# Mutating a minibinder against molybdopterin synthase

The target is the molybdopterin synthase catalytic subunit from Planctomycetota.

Target sequence: MTKVGPGRISLESAVRRVGDNGSGGIAVFLGVVRDNDRGRRVSAIEYHAYPEMARAVLDRIEKDLRKRFPLGGVVLEHRTGRLKIGEASVIVAVSAPHRAEAFEACREGIERIKAELPVWKKEFGPGGVLWKEEQDLRRAKRRTVGASR

Starting binder: MKYTAEEIEELAKTSKKKIIVPLDDVPDILKKKLKPTIDLESSGQVVNLSDKNKKAYVFNKKDGGKYIVIKDLEKGKAAIIEVD

A model of the two together, with the target as the first chain:
């Protein structure tokens, strides 16, 4: 189940939606807006996206996770629009028979979202407005087998 | 077909079908002007460019062409390139 839009993220709803009688493990990642970024104070963040494309990318990520892991339920959501400090911007929730698969699928889900989701953020702070990348750029530069020397 | 960073950077230099827009405007341009022609199923390639402040997104058109959106976080702008 995937969603990209301005609606608030509900942790309780996501946990309920991934519930499955055959799954003993639920793993959740909740990304929240912090009041700082690299020493800069942040008062709000605004997420911009082409929602239909972003959702199509989330659907692809879910499909790939289900091919690699024995998942029961999957919830991938990213919020758009203006968020206050402490509000959730992204949730990854998965269920699996055992905790190892649940943890690994959840970790991969958020890593894929950070690398692939076509969203960008506008940070508001005392010095004005700054555009920021959602993904960790250092991680995006780490190529595995193609790093020949 | 996937693009390399080098191919996209060359298109950014040479394309005659390029517009530069503020990042604020990109969602509306994509949603209002380009969406009817985009094939969502085949779209969504993300390419990290040599400049760490830039990232490209490839949208495939239903008729076989492409849009390439290069966002520039430092300048707060994007280039939108149409490829036939």
């Amino acid at each position: 189940m995937t969603k990209v839009g301005p609606g608030r993220i509900s942790l309780e709803s996501a946990v309920r939606r991934v519930g499955d009688n055959g799954s003993g493990g639920i793993a959740v990642f909740l990304g929240v807006v912090r009041d700082n970024d690299r020493g800069r104070r942040v008062s709000a963040i605004e997420y911009h996206a082409y929602p239909e494309m972003a959702r199509a990318v989330l659907d692809r990520i879910e499909k790939d996770l289900r091919k690699r892991f024995p998942l029961g339920g999957v919830v991938l959501e990213h919020r758009t629009g203006r968020l206050k400090i402490g509000e959730a911007s992204v949730i990854v929730a998965v269920s699996a028979p055992h905790r190892a698969e649940a943890f690994e699928a959840c970790r991969e889900g958020i890593e894929r979202i950070k690398a692939e989701l076509p969203v960008w953020k506008k940070e508001f702070g005392p010095g004005g407005v700054l555009w920021k990348e959602e993904q960790d750029l250092r991680r995006a530069k780490r190529r595995t087998v193609g790093a020949s020397r | 077909m996937k693009y390399t960073a080098e191919e996209i950077e060359e298109l950014a230099k040479t394309s005659k079908k390029k517009i530069i827009v503020p990042l604020d405007d990109v969602p509306d341009i994509l949603k209002k002007k380009l969406k009817p022609t985009i094939d969502l199923e085949s779209s969504g390639q993300v390419v990290n460019l040599s400049d760490k402040n830039k990232k490209a997104y490839v949208f495939n058109k239903k008729d076989g062409g492409k849009y390439i959106v290069i966002k520039d976080l430092e300048k707060g702008k994007a280039a939108i390139i149409e490829v036939d």

All structures and binding effects here are computed predictions, not laboratory measurements.

## Round 1: K55Q/Y57F

The K55Q/Y57F binder is predicted to perform worse than the incumbent, for now the starting design. Binder K55 originally forms a salt bridge with target E133 and a hydrogen bond to the backbone of target A115, while binder Y57 rests against target P118. The mutations remove a charge and a hydroxyl, but the variant cannot be placed reliably, so its contacts are unknown.

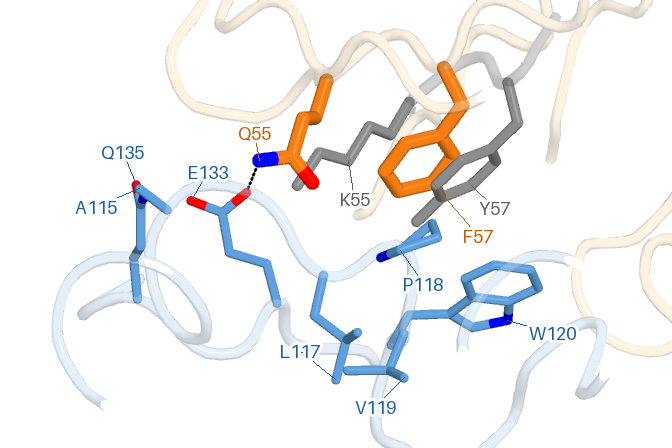
K55Q/Y57F near target A115, P118 and E133, with old side chains gray, new ones orange and target residues blue. Dashes in these pictures mark polar contacts in a single prediction; some don't hold up in repeat predictions, and the text doesn't count them.

## Round 2: Y57G/L73V

Carrying Y57G/L73V, the design is expected to be a weaker binder. Glycine removes the ring that meets target P118, and valine shortens a loop side chain lying against target K132 and E133. Lost packing is a plausible cause, though no dependable complex emerges.

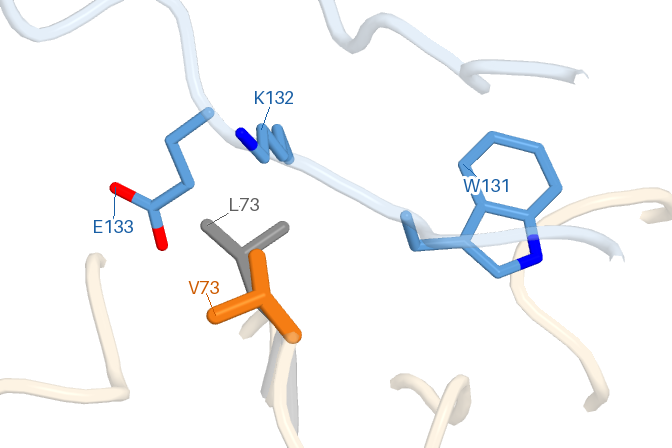
L73V beside target W131, K132 and E133.

## Round 3: N48S/Y57M

N48S/Y57M is predicted to reduce affinity, and its placement is uncertain. Binder N48 has no lasting contact with the target, so suspicion falls on trading the ring beside target P118 for flexible methionine.

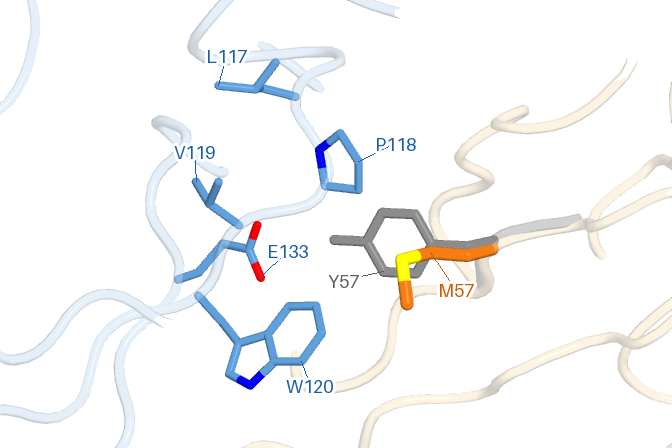
Y57M, overlaid on the incumbent's pose, near target P118 and W120.

## Round 4: N48K/L73A

N48K/L73A produces roughly equivalent predicted binding, and the incumbent stays. Binder position 48 remains out of contact. Alanine at 73 keeps leucine's contact with target E133 and touches W131 in place of K132, suggesting that leucine's bulk is dispensable.

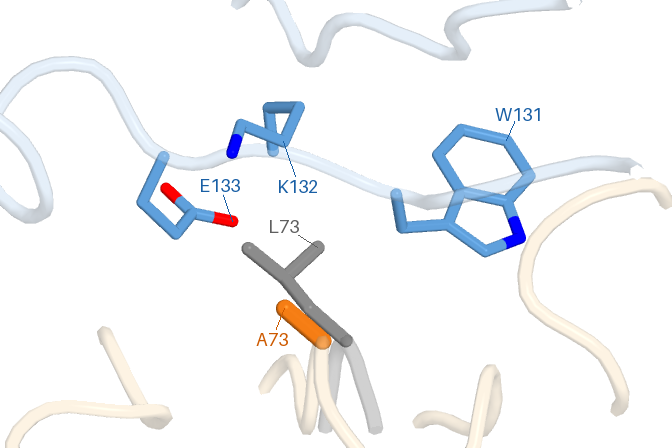
L73A beside target W131, K132 and E133.

## Round 5: L40V/K55H

The L40V/K55H form performs worse in the model, with no clear binding arrangement. Binder L40 lies across target Y50, E52 and M53, which shorter valine may struggle to reach. Histidine, usually neutral, is also a poor substitute in K55's salt bridge with target E133.

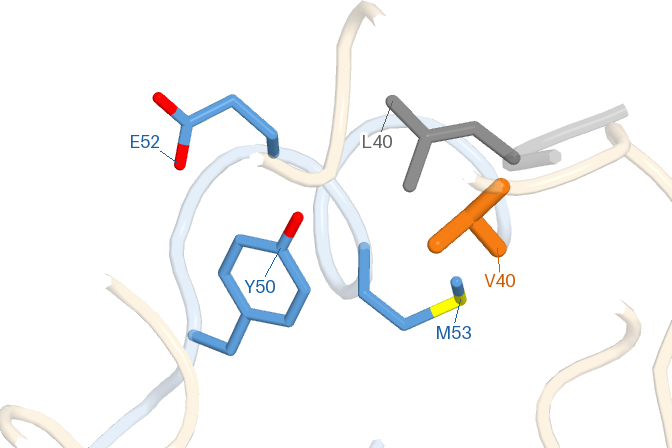
L40V, overlaid on the incumbent's pose, near target Y50, E52 and M53.

## Round 6: L23M/L30F

With L23M/L30F, the binder is predicted to be weaker. These leucines in its second helix meet target W131 and Y50, respectively. Both replacements are hydrophobic, so shape may be the problem, but the modelled complex is too uncertain to tell.

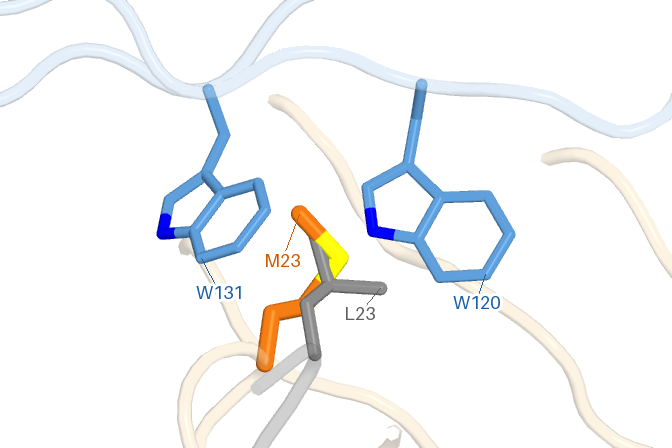
L23M near target W120 and W131.

## Round 7: P36D/K71M

P36D/K71M is predicted to enhance affinity and becomes the incumbent. On the binder's fourth strand, methionine keeps lysine's contact with target W120 but gives up its salt bridge to E133. An uncharged side chain may suit the tryptophan ring better.

Binder position 36 makes no steady contact either way, though removing a helical proline could adjust the backbone. Nearby, binder L40 gains a backbone hydrogen bond to target R60, and binder K35 loses its salt bridge to target E52. Neither mutation can take sole credit.

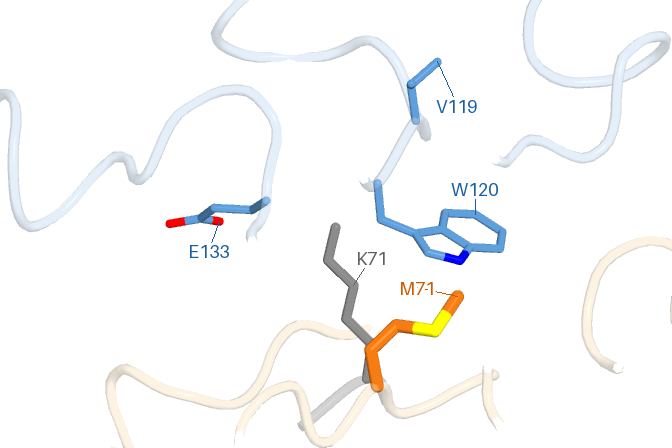
K71M near target V119, W120 and E133.

## Round 8: D24E/L73P

D24E/L73P produces much looser predicted binding, with no trustworthy pose. Binder D24 pairs with target K122 and touches W131, but also sits near negatively charged E46, so a longer acid may fit badly. Proline could distort the loop where binder L73 now meets target W131, K132 and E133.

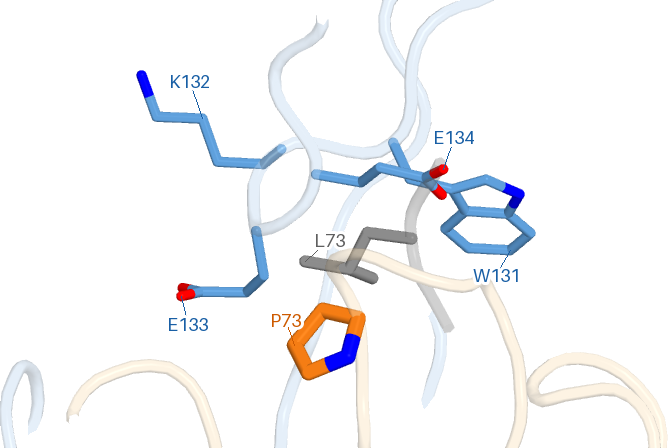
L73P beside target W131, K132 and E133.

## Round 9: Y57L/L73K

The Y57L/L73K form performs far worse in the prediction and cannot be positioned with confidence. It replaces the ring against target P118 and brings a positive charge toward target W131 and K132. Any attraction to neighboring E133 appears insufficient to compensate.

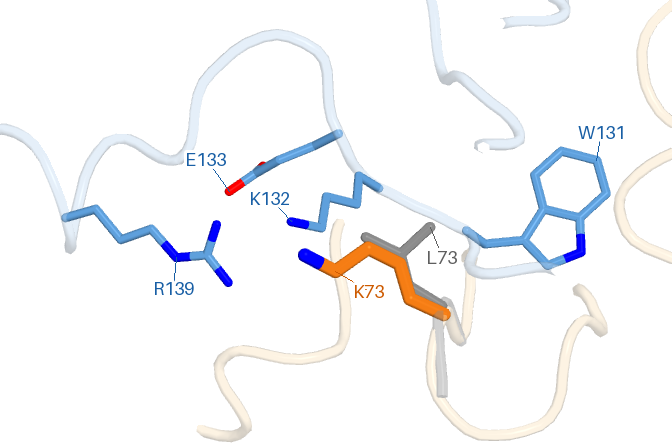
L73K, overlaid on the incumbent's pose, near target W131, K132 and E133.

## Round 10: L40M/M71Y

Carrying L40M/M71Y, the design is expected to bind more weakly. Methionine at 40 keeps contact with target E52 and M53 and adds Y50, but the backbone hydrogen bond to R60 disappears. Tyrosine at 71 only grazes target W120, perhaps because its rigid ring cannot settle as methionine does. Binder P27 also loses contact with target A49.

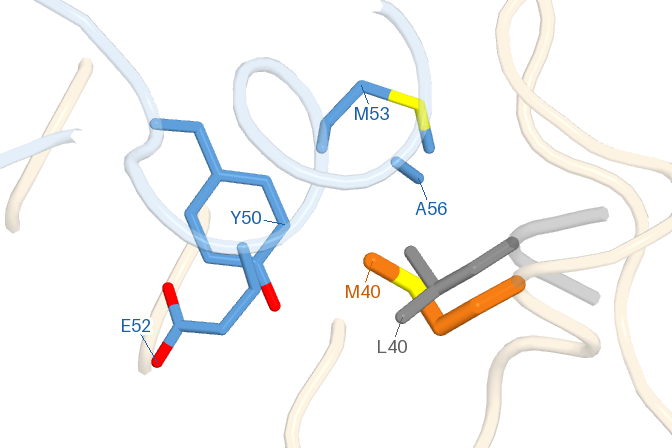
L40M beside target Y50, E52 and M53.

## Round 11: L49F/L73F

L49F/L73F is predicted to enhance affinity greatly and becomes the incumbent. Phenylalanine at 73 retains leucine's contacts with target W131, K132 and E133 and also reaches W120, which binder Y57 now touches too. Binder position 49 goes from brushing target R138 to no lasting contact. An aromatic ring meeting both tryptophans is the likelier explanation, although L73F is not tested alone.

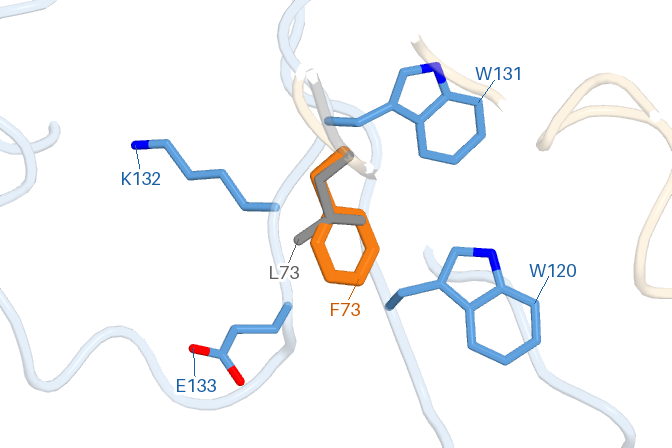
L73F among target W120, W131, K132 and E133.

## Round 12: P27A/Y57Q

P27A/Y57Q produces tighter predicted binding and takes over as incumbent. Alanine at 27, a natural fit for a helix, keeps target W120 while releasing H48 and A49. Glutamine at 57 keeps target P118 and releases W120. Elsewhere, binder K35 and L40 gain contact with target Y50 as binder L34 loses it, and binder V46 moves from target E116 to P118.

These exchanges do not clearly explain the gain. They do show that position 57 can manage without a ring in this setting, despite the earlier losses involving it.

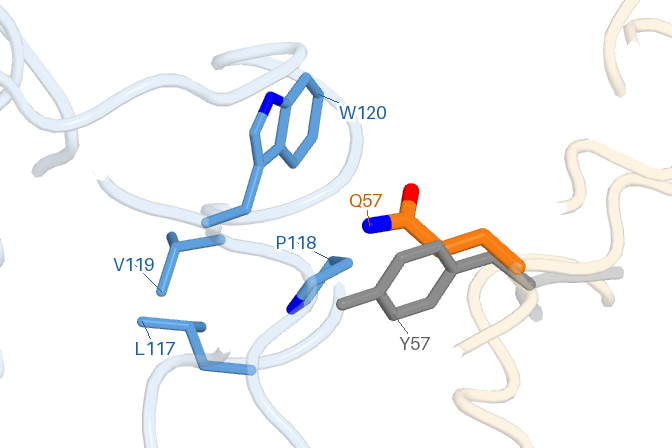
Y57Q near target P118 and W120.

## Round 13: K55R/K61L

The K55R/K61L form performs on a par with the incumbent in the model and is not kept. Binder K55 by now merely rests against target E133, and arginine restores the salt bridge. Binder position 61 stays out of contact. Other changes may cancel out: binder L34 gains target Y50 as K31 and K35 lose it, binder I38 and Q57 gain target M53, and binder A27 loses target W120.

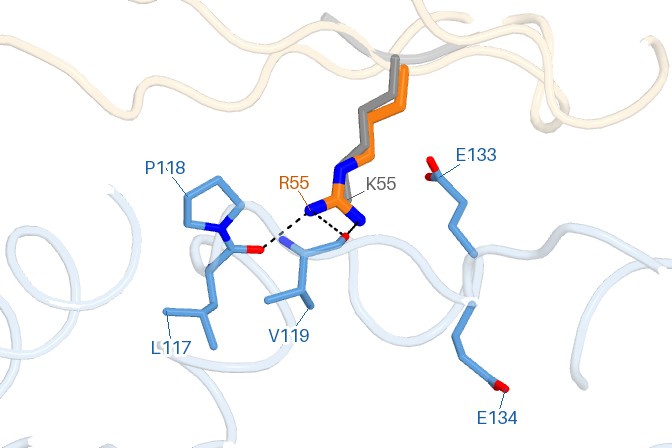
K55R near target P118, E133 and E134.

## Round 14: S42N/K55R

With S42N/K55R, the binder is predicted to be weaker. Arginine again pairs with target E133 and adds a hydrogen bond to the backbone of target A115. In the binder's loop, asparagine at 42 loses serine's faint contact with target R60. Since K55R is tolerated in the previous round, S42N is the likelier culprit.

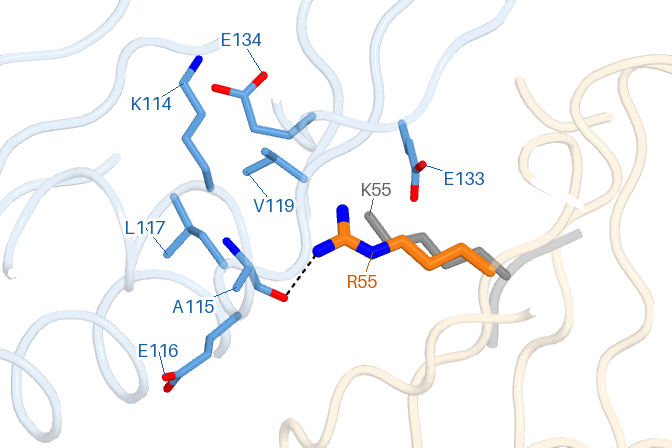
K55R near target A115 and E133.

## Round 15: F59E/F73E

F59E/F73E is predicted to reduce affinity sharply, and the binder shifts position. Glutamate at 59 loses phenylalanine's contact with target M53. Glutamate at 73 leaves target W131, K132 and E133, keeping W120 and hydrogen bonding to the backbone of K121. Binder L30 and K35 also lose target Y50. Charged groups appear to be poor replacements for rings on these largely hydrophobic surfaces.

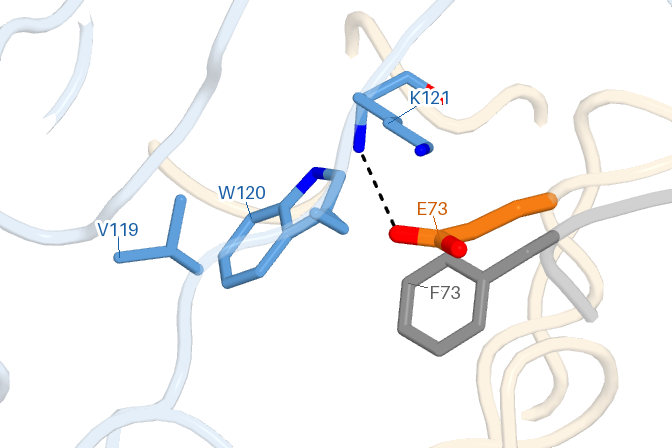
F73E near target W120 and K121, with the incumbent overlaid on the variant's pose.

## Round 16: D24S/K31R

D24S/K31R produces looser predicted binding. Serine at 24 still touches target W131 and avoids the like charge of E46, but forfeits the salt bridge to K122. Arginine at 31 keeps target Y50 and P51 and gains a salt bridge to E52, while binder K35 loses target Y50. The new ion pair seems not to repay these losses.

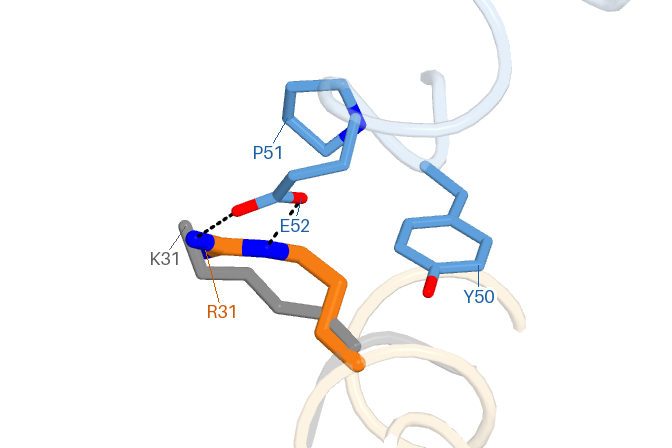
K31R beside target Y50, P51 and E52.

## Round 17: K55R/A79E

The K55R/A79E form is predicted to match the incumbent and is not kept. Arginine adds the salt bridge to target E133 and hydrogen bonds to the backbones of A115 and E134, while binder position 79 remains out of contact. These polar bonds may only offset the cost of displacing water.

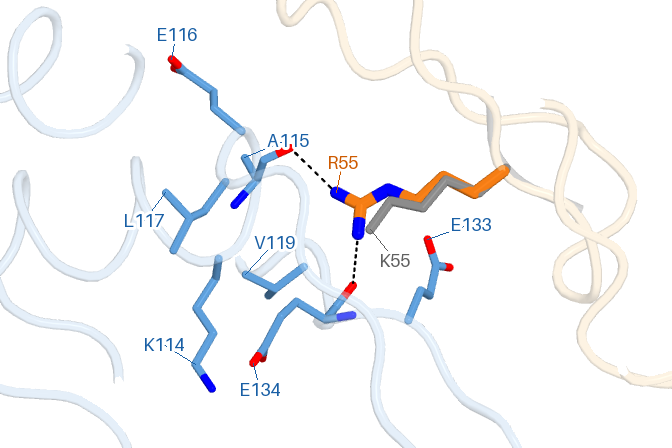
K55R near target A115, E133 and E134.

## What this target wants

The best design is the round 12 binder, carrying P27A/P36D/L49F/Y57Q/K71M/L73F. It has a confidently modelled interface and is predicted to bind far better than the starting design.

Final binder: MKYTAEEIEELAKTSKKKIIVPLDDVADILKKKLKDTIDLESSGQVVNFSDKNKKAQVFNKKDGGKYIVIMDFEKGKAAIIEVD

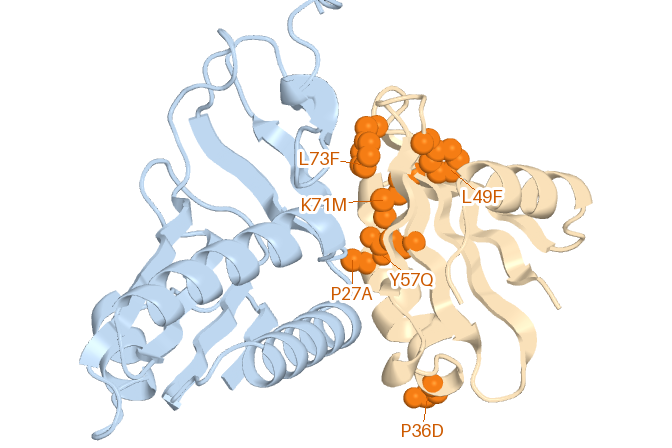
The final complex, with the target pale blue, the binder pale orange and side chains that differ from the start as orange spheres.

The predictions favor hydrophobic cover for target W120 and W131: an aromatic ring at binder 73, flexible methionine at 71, and the aliphatic L23, V26 and A27. Around target Y50 and M53, they favor keeping binder L30, L40 and F59, with K31 and K35 lying against the tyrosine.

Binder V46 and Q57 meet target P118, and at 57 the polar, uncharged glutamine is the only replacement to appear in an improved design. The other polar features to keep are binder D24's salt bridge to target K122 and the backbone hydrogen bonds from binder L40, E41 and S43 to target R60. Lysine or arginine serves at binder 55, where extra polar bonds bring no predicted gain.

Because mutations come in pairs, individual blame is tentative, but the predictions argue against charge at binder 59 or 73, proline at 73, tyrosine at 71, and replacing D24 or the leucines at 23, 30 and 40.